Side-chain substitutions in an antibody against a Gordonia TY-Chap protein

The target was the TY-Chap C-terminal domain-containing protein from Gordonia.

Target sequence: MRHTQHADGAMNHLTTGRPTRADDAGLHDAPTGAARAISWFRTELEQLATLDAEAIARVLDSSRTDHAAMLSVIADCLDEAYEFDAEADEASIRGDDEHAQFCRQESAAWRATVTVLRIADTRLRGDPSSTRHIA

Starting antibody Fv, with VH and VL each numbered sequentially: VH: QVQLVQSGAEVKKPGASVKVSCKASGYSFLYHRMHWVRQAPGQGLEWMGRIDMILRLIKYAPRLQDRVTMTRDTSTSTVYMELSSLRSEDTAVYYCARDDDERAIAYWGQGTTVTVSS VL: DVVMTQSPLSLPVTLGQPASISCKSSQSLLHRDGNTKLHWFQQRPGQSPRRLIYKVSNRSSGVPDRFSGSGSGTDFTLKISRVEAEDVGVYYCMQDRQLPDTFGQGTRLEIK

Computed backbone of the complex, before any changes:
């Protein structure tokens, strides 16, 4: 088993609470106002339990003004999903089905995170909303 | 241009700890992952772990997980690697290394020699 | 852990002649993203490692075209079409398909 630790108190995911509807149906209903949209995406990202609160704040601030930074975050999140896929495959080979299932659920949560971030990048980029002092 | 500048050589006794620093410049510190890799004299390369900066995740090599701690200071763009309970076989050059957009190690620090001897 | 096995471990070569280094992995390095996660590094005497090749066959910026990589699955090769004096050093293959990242033992290239 690979040894993985989360920096600064990273969180684990709930098994049955993973996204049950894989399409973007709920995200199509995201609010259109900039402040309300940011609050919506924060809530969506918090529920996925992948990024921590500081990471969420930084990425949502970047989504308005820095597309290259957002693409870097998305790539990192996708890598995390793929690393869990690799560990799930390894666990299945050794017969550890419980760990394999855990890893698949983690991978799904990171892919859902990527989906939310891509939509936020599109919806929030270039928004002329008020100046933000987000930390 | 990417630069990774590491702290100077260290001489330690068995049982002590060592903390090596790696100061990064020339890129957006939070948007790239940082690895640590060591090389014992006359030996090959051993991956020690990786910090995923923006995700705030750390991955340790299982052989070292009980003794290695990696931290960062975003205000100084510096990554640290601390190895505790040092043994003579920990004598090595310790490298920090950054990956690139291809998600593979690409840029290396100059290395820090750590010597563990009685 | 994925075991990376290089051969030969010592490779004396005459200047201007080709060199070939084999790397074999204990598991397939093909990733779900469609990439094969095999990379090559060069370490000249007294220097830090330098990446030559990433993802089997892609040369890193500034690497001469006499270096090439090939292979798939578990079997990989680094070739130098004409060895120059500056090519002396140790060559490592490395995989990051599965944690922990692992390196081959190294191949020491020397001029006869």
């Amino acid at each position: 088993m690979r040894h993985t630790q989360h920096a600064d108190g990273a969180m684990n995911h709930l098994t049955t609470g993973r996204p049950t509807r894989a399409d973007d149906a709920g995200l199509h209903d995201a609010p259109t106002g900039a402040a309300r949209a940011i609050s919506w995406f924060r809530t969506e990202l918090e529920q996925l339990a992948t990024l921590d609160a500081e990471a969420i704040a930084r990425v949502l601030d970047s989504s308005r003004t820095d597309h290259a930074a957002m693409l870097s975050v998305i790539a990192d999140c996708l890598d995390e999903a793929y690393e869990f896929d690799a560990e799930a495959d390894e666990a299945s080979i050794r017969g550890d089905d419980e760990h394999a299932q855990f890893c698949r659920q983690e991978s799904a949560a990171w892919r859902a995170t990527v989906t939310v971030l891509r939509i936020a990048d599109t919806r929030l980029r270039g928004d002329p909303s008020s100046t933000r002092h987000i930390a | 241009q990417v630069q990774l500048v590491q702290s100077g050589a260290e001489v330690k006794k068995p049982g002590a700890s060592v903390k090596v620093s790696c100061k990064a410049s020339g890129y957006s510190f939070l948007y790239h992952r940082m690895h640590w890799v060591r090389q014992a004299p006359g030996q090959g390369l051993e991956w020690m772990g990786r910090i995923d900066m923006i995700l705030r995740l750390i991955k340790y090599a299982p052989r070292l997980q009980d003794r290695v701690t990696m931290t960062r200071d975003t205000s100084t763009s510096t990554v640290y690697m601390e190895l505790s309970s040092l043994r003579s076989e920990d004598t090595a050059v310790y490298y920090c290394a950054r990956d690139d957009d291809e998600r593979a190690i690409a840029y290396w620090g100059q290395g820090t020699t750590v010597t563990v001897s009685s | 852990d994925v075991v990376m096995t290089q051969s030969p471990l010592s490779l004396p070569v005459t200047l201007g002649q080709p060199a070939s280094i084999s790397c074999k992995s204990s598991q397939s390095l093909l990733h779900r993203d469609g990439n094969t996660k095999l990379h090559w590094f060069q370490q000249r005497p007294g220097q830090s490692p330098r990446r030559l090749i990433y993802k089997v066959s892609n040369r890193s910026s500034g690497v001469p075209d006499r270096f090439s990589g090939s292979g798939s699955g578990t079997d990989f090769t680094l070739k130098i079409s004409r060895v120059e004096a500056e090519d002396v050093g140790v060559y490592y293959c490395m995989q990051d398909r599965q944690l922990p990242d692992t390196f081959g033992q190294g191949t020491r290239l020397e001029i006869k």

All structures and binding effects described here were predicted by computation, and none was measured.

The first mutant, VH Leu30Ile in CDR-H1, was predicted to be tolerated. Leucine had rested against target Arg58, whereas isoleucine, which branches closer to the backbone, found no lasting partner. That contact apparently contributed little. With nothing gained, the starting design remained the baseline, the best design so far.

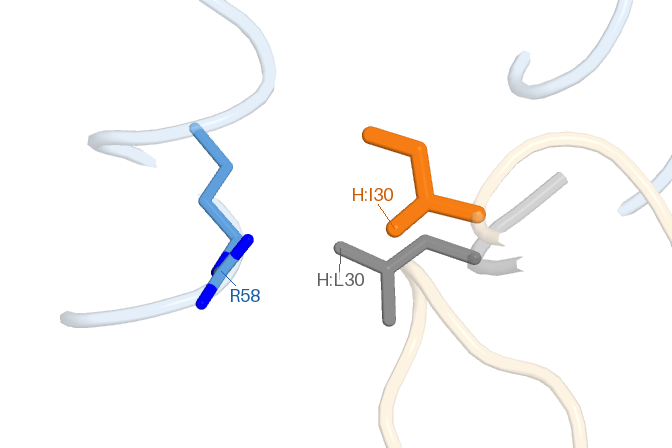
VH Leu30Ile beside target Arg58, with the old side chain in gray, the new one in orange and the target in blue. The close-ups each come from a single predicted structure, whose polar contacts are dashed; some don't hold up in repeat predictions, and the text doesn't count them.

VH Arg103Asn, in CDR-H3, scored below the baseline. Arginine had lain against target Ala75, Asp76 and Asp79 and formed salt bridges with both aspartates. Asparagine made only a hydrogen bond to Asp76, and elsewhere VH Gln65 lost its hydrogen bond to target His3. A short, neutral amide was probably a poor replacement for a long cation on this acidic helix.

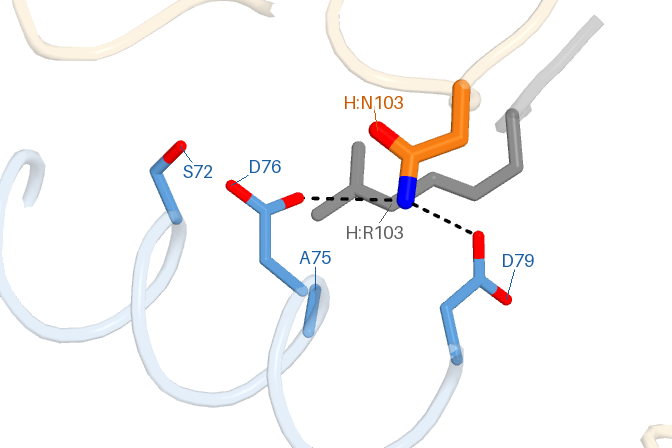
VH Arg103Asn with target Ser72, Ala75, Asp76 and Asp79.

VH Leu30Gln + VH Arg103Trp produced a large predicted loss. The original residues had touched target Arg58 and bridged to target Asp76 and Asp79, respectively, but the mutant could not be placed reliably, so its contacts were unknown. Removing the salt bridges was a plausible cause, although the effects of the two substitutions could not be separated.

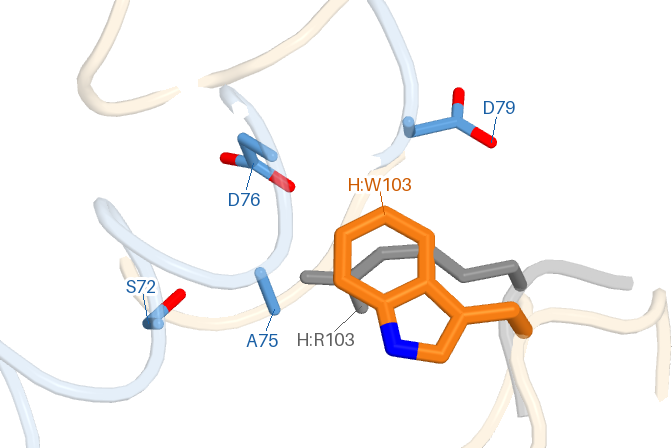
VH Arg103Trp with target Ser72, Ala75, Asp76 and Asp79.

VH Leu55Asp + VL Arg32Asn was predicted to bind far worse. In CDR-H2, the leucine had nestled against target Asp76, Cys77 and Trp110, while in CDR-L1 the arginine had paired with target Asp85 and Asp89. No trustworthy arrangement of the complex emerged. Both substitutions made the antibody more negative, which would be expected to suit an acidic surface badly.

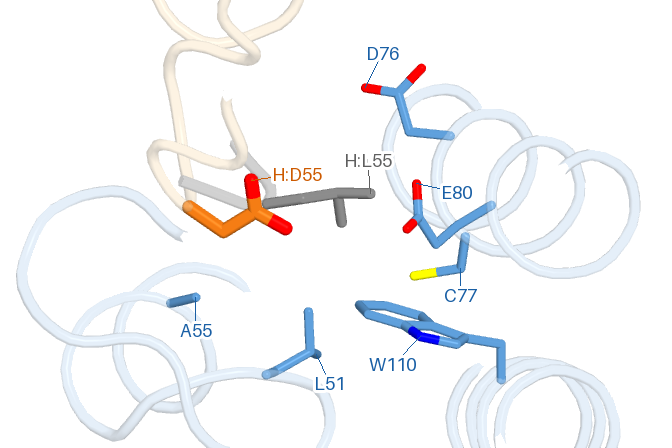
VH Leu55Asp, overlaid on the baseline pose, with target Leu51, Ala55, Asp76, Cys77, Glu80 and Trp110.

VH Tyr31Leu + VH Lys59Asn underperformed severely in silico. The CDR-H1 tyrosine had covered target Ala69 and Val73, with a hydrogen bond to Ser62 and a backbone hydrogen bond to Ser72. The CDR-H2 lysine had bridged to target Glu80 and Glu83. The mutant's binding mode was uncertain, and the missing phenol ring, the missing charge or both could have been responsible.

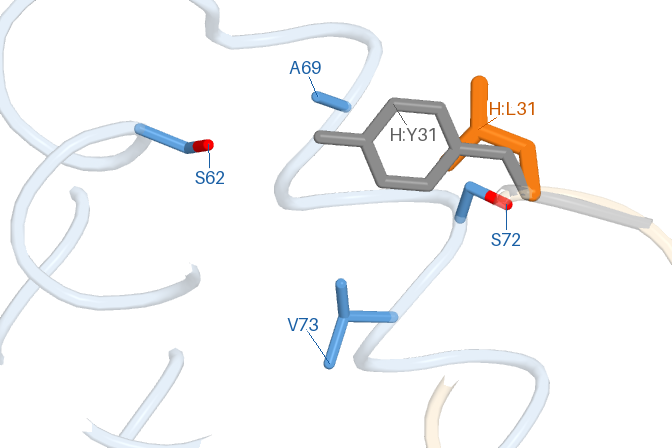
VH Tyr31Leu, overlaid on the baseline pose, with target Ser62, Ala69, Ser72 and Val73.

VL Gln98Arg, in CDR-L3, was predicted to be advantageous. Glutamine had offered a hydrogen bond to target Glu90. Arginine formed salt bridges with target Glu83, Glu87 and Glu90 and leaned on Ala86. These glutamates lay on successive helical turns, an arrangement suited to a broad, positively charged guanidinium group. The new pairings apparently outweighed the losses, which included the bridges from VH Arg50 and VH Lys59 to target Glu83. This mutant became the baseline.

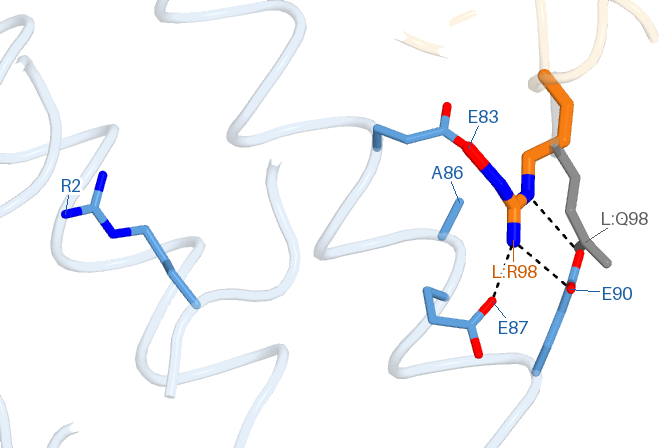
VL Gln98Arg with target Arg2, Glu83, Ala86, Glu87 and Glu90.

VL Arg97Val, at the neighboring position, gave a predicted gain. Both side chains only grazed target Glu83, so direct contacts did not explain the result. Elsewhere, VL Arg32 lost a salt bridge to target Asp85 but also escaped a close approach to the like-charged target Arg111. An indirect effect on the loops was possible. The valine was carried forward.

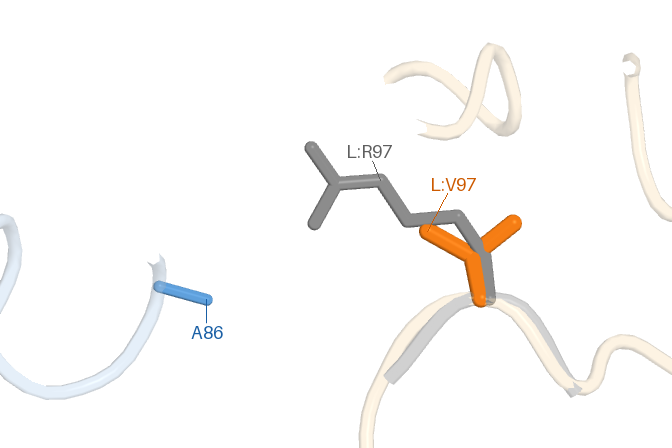
VL Arg97Val with target Ala86.

VH Leu55Ile + VH Arg56Lys outperformed the baseline in silico. Leucine had contacted target Asp76, Cys77 and Trp110, whereas isoleucine settled against the nonpolar target residues Ala55 and Val73. Arginine had bridged to target Asp52 and Glu54, but lysine scarcely reached Glu54. New packing appeared between VH Tyr31 and target Ala68, VH Asp52 and target Asp76, and VH Ile54 and target Ala69. Meanwhile, VH Leu30 left target Arg58, and VH Tyr31 lost its backbone bond to target Ser72. A better hydrophobic fit may have repaid the lost bridges, though neither substitution could be credited alone. Both entered the baseline.

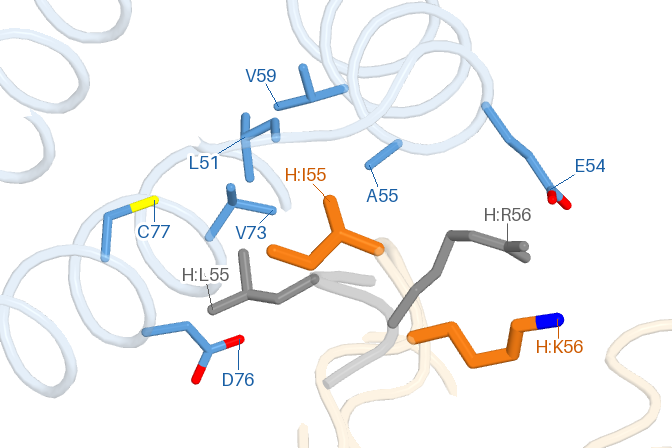
VH Leu55Ile + VH Arg56Lys with target Leu51, Glu54, Ala55, Val59, Val73, Asp76 and Cys77.

VL Arg32Pro + VL Arg98Lys was predicted to be damaging. Proline kept the contact with target Tyr82 but gave up the packing against Asp85 and the bridge to Asp89. Lysine still paired with target Glu90 but no longer engaged Glu83, Ala86 or Glu87. The antibody also shifted, drawing VH Tyr31 away from target Asp66 and Ala68 and restoring some earlier contacts. Lysine's compact charged tip may have spanned the glutamates less well, but the proline and the shift clouded that reading.

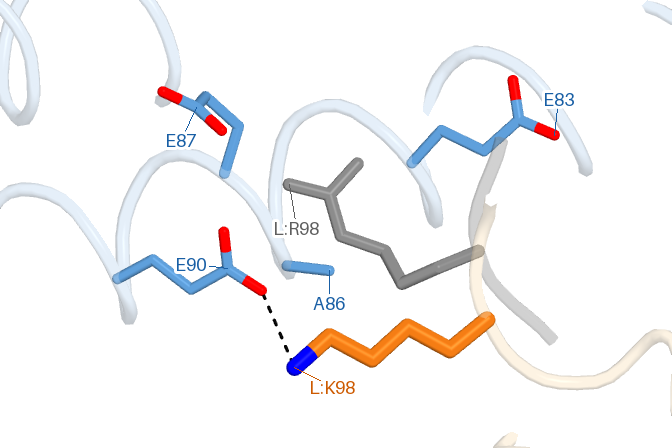
VL Arg98Lys with target Glu83, Ala86, Glu87 and Glu90.

VL Asp33Tyr, in CDR-L1, scored far below the baseline. Both residues sat against target Tyr82. Next door, VL Arg32 lost its packing against target Asp85, while VH Tyr31 regained its backbone bond to target Ser72. These modest changes did not account for so large an effect. The bulky ring may have disturbed a loop that the small aspartate had supported.

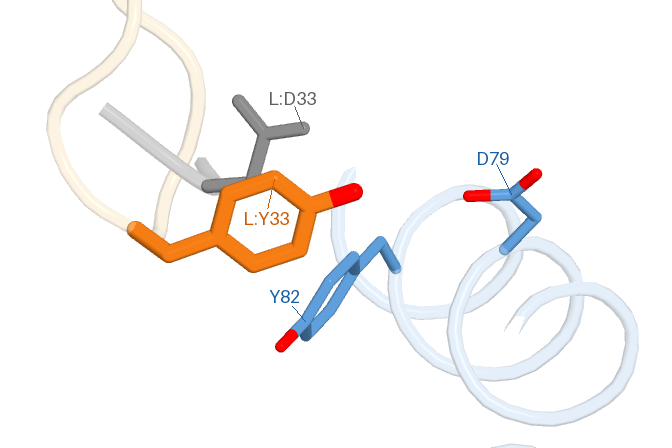
VL Asp33Tyr with target Asp79 and Tyr82.

VL Arg32Tyr left predicted binding about the same. Arginine had stretched along target Tyr82 and Asp85 and formed a salt bridge with Asp89. Tyrosine preserved that packing, added target Ala86 and hydrogen-bonded to Asp89. Positive charge therefore seemed dispensable here when a large side chain with a polar tip took over. The baseline kept its arginine.

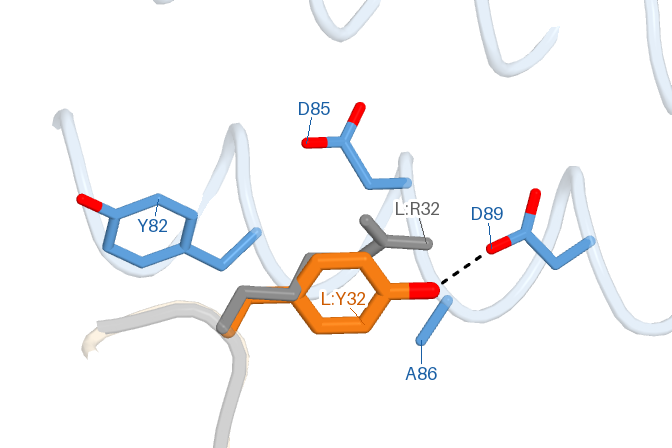
VL Arg32Tyr with target Tyr82, Asp85, Ala86 and Asp89.

For VH Arg103Gly + VL Arg32Pro, the result was a predicted loss. Glycine, lacking a side chain, retained none of the arginine's contacts with target Ala75, Asp76 and Asp79. Proline again touched only target Tyr82, abandoning Asp85 and Asp89. Salt bridges thus disappeared at two places along the acidic helix, and either change could have contributed.

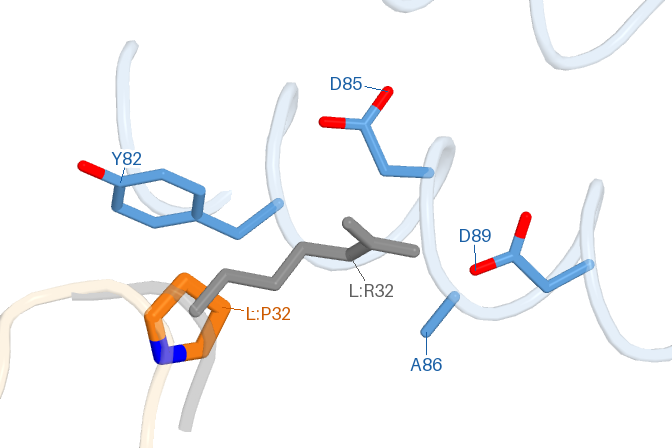
VL Arg32Pro with target Tyr82, Asp85, Ala86 and Asp89.

VH Arg103His + VL Arg32Ser was predicted to be highly damaging. Histidine still lay against target Ala75 and Asp76, but hydrogen bonds replaced the salt bridges to Asp76 and Asp79. Serine merely brushed target Tyr82 and reached neither Asp85 nor Asp89. Histidine is mostly uncharged at neutral pH, so similar contacts may have carried less attraction, although its share of the loss could not be separated from that of serine.

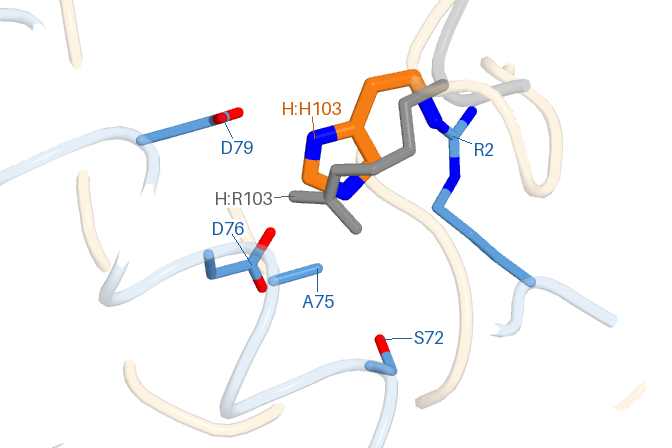
VH Arg103His with target Arg2, Ser72, Ala75, Asp76 and Asp79.

VH Arg103Asp was predicted to bind worse. Where arginine had covered target Ala75 and bridged to Asp76 and Asp79, aspartate held no stable contact, as might be expected of a short acid facing other acids. Together with the asparagine mutant, this suggested that the position needed reach and positive charge.

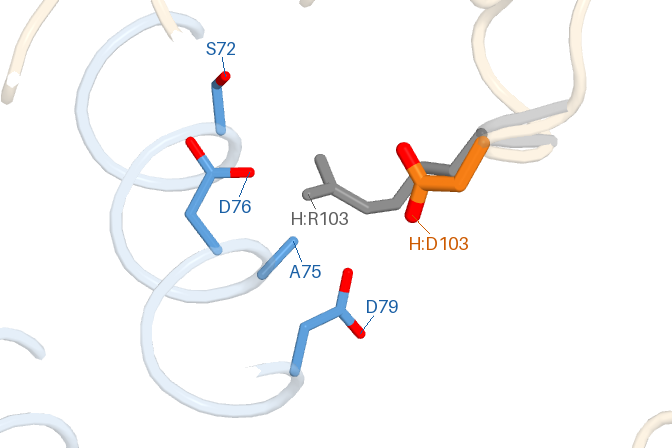
VH Arg103Asp with target Ser72, Ala75, Asp76 and Asp79.

VL Arg98Phe underperformed by a wide margin in silico. The ring stayed against target Ala86, but the salt bridges to Glu83, Glu87 and Glu90 vanished. VL Leu99 also lost a backbone hydrogen bond to target Glu83, and a renewed bridge from VH Arg50 to that glutamate evidently did not compensate. Nonpolar bulk seemed unable to replace charge at this site.

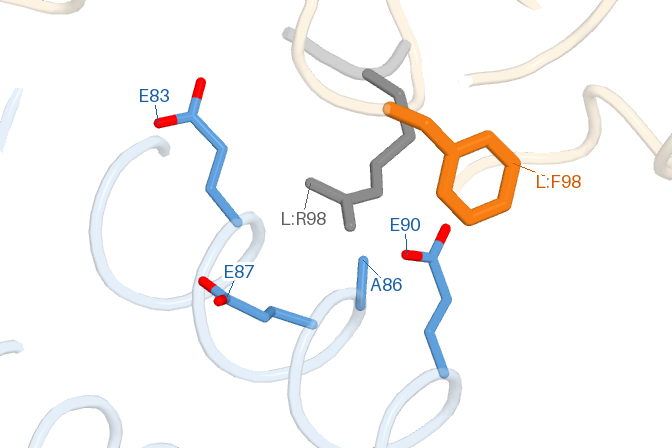
VL Arg98Phe with target Glu83, Ala86, Glu87 and Glu90.

With VH Ile55Asp came a large predicted loss. Isoleucine had fitted against target Ala55 and Val73, and the mutant could not be positioned with any certainty. A carboxylate is costly to strip of water beside nonpolar groups, and nearby target acids may have repelled it too. This agreed with the earlier double mutant carrying aspartate here.

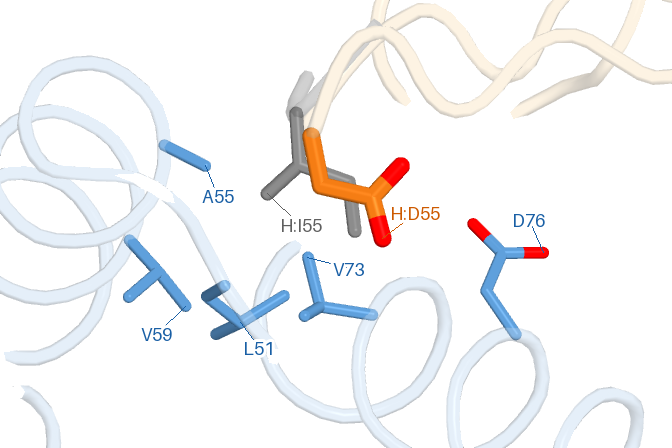
VH Ile55Asp, overlaid on the baseline pose, with target Leu51, Ala55, Val59, Val73 and Asp76.

VH Met53Leu, in CDR-H2, scored about level with the baseline and was not kept. Methionine had made only glancing contact with target Arg58, and leucine had no consistent partner. Exchanging similar hydrophobic residues at the margin of the interface presumably changed little.

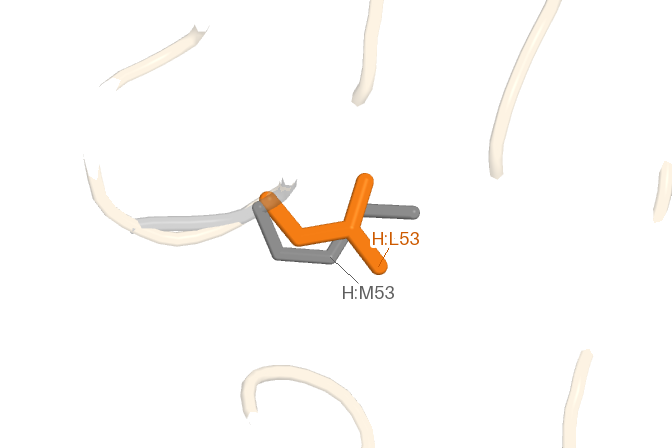
VH Met53Leu, with no target residue close enough to be drawn.

The best design overall carried VH Leu55Ile + VH Arg56Lys + VL Arg97Val + VL Gln98Arg. It was predicted to bind far better than the starting antibody, and its interface was modelled with confidence.

Its sequence was: VH: QVQLVQSGAEVKKPGASVKVSCKASGYSFLYHRMHWVRQAPGQGLEWMGRIDMIIKLIKYAPRLQDRVTMTRDTSTSTVYMELSSLRSEDTAVYYCARDDDERAIAYWGQGTTVTVSS VL: DVVMTQSPLSLPVTLGQPASISCKSSQSLLHRDGNTKLHWFQQRPGQSPRRLIYKVSNRSSGVPDRFSGSGSGTDFTLKISRVEAEDVGVYYCMQDVRLPDTFGQGTRLEIK

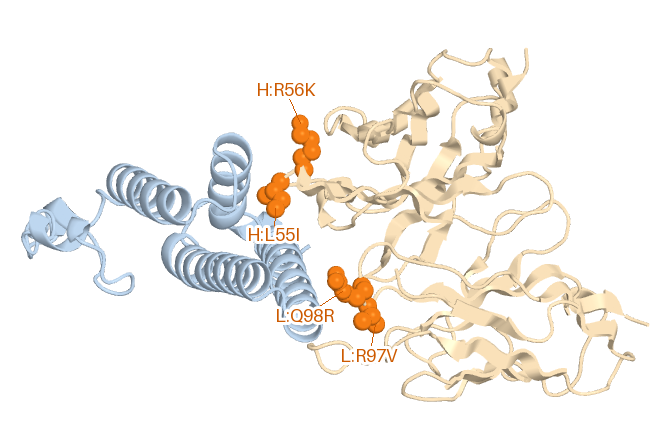
The whole final complex, with the target in pale blue, the antibody in pale orange and the side chains that differ from the start as orange spheres.

Taken together, the predictions favored long, positively charged side chains along the target's acidic helix. The clearest cases were VH Arg103, facing target Asp76 and Asp79, and VL Arg98, facing target Glu83, Glu87 and Glu90. VH Arg33 and VH Lys59 added bridges to target Asp79 and Glu80, respectively, though neither was tested alone. Beside this charged strip, the predictions favored hydrophobic packing, with VH Ile55 (introduced alongside VH Lys56) on target Ala55 and Val73, and VH Tyr31 and VH Ile54 around target Ala69.

They also preferred valine to arginine at VL 97 and aspartate to tyrosine at VL 33, for reasons the contacts left open. VL 32 accepted arginine or tyrosine, and VH 30 and VH 53 tolerated conservative substitutions. The changes to avoid, by these predictions, were replacing the arginine at VH 103 or VL 98, placing an acid at VH 55, and introducing a bulky ring at VL 33.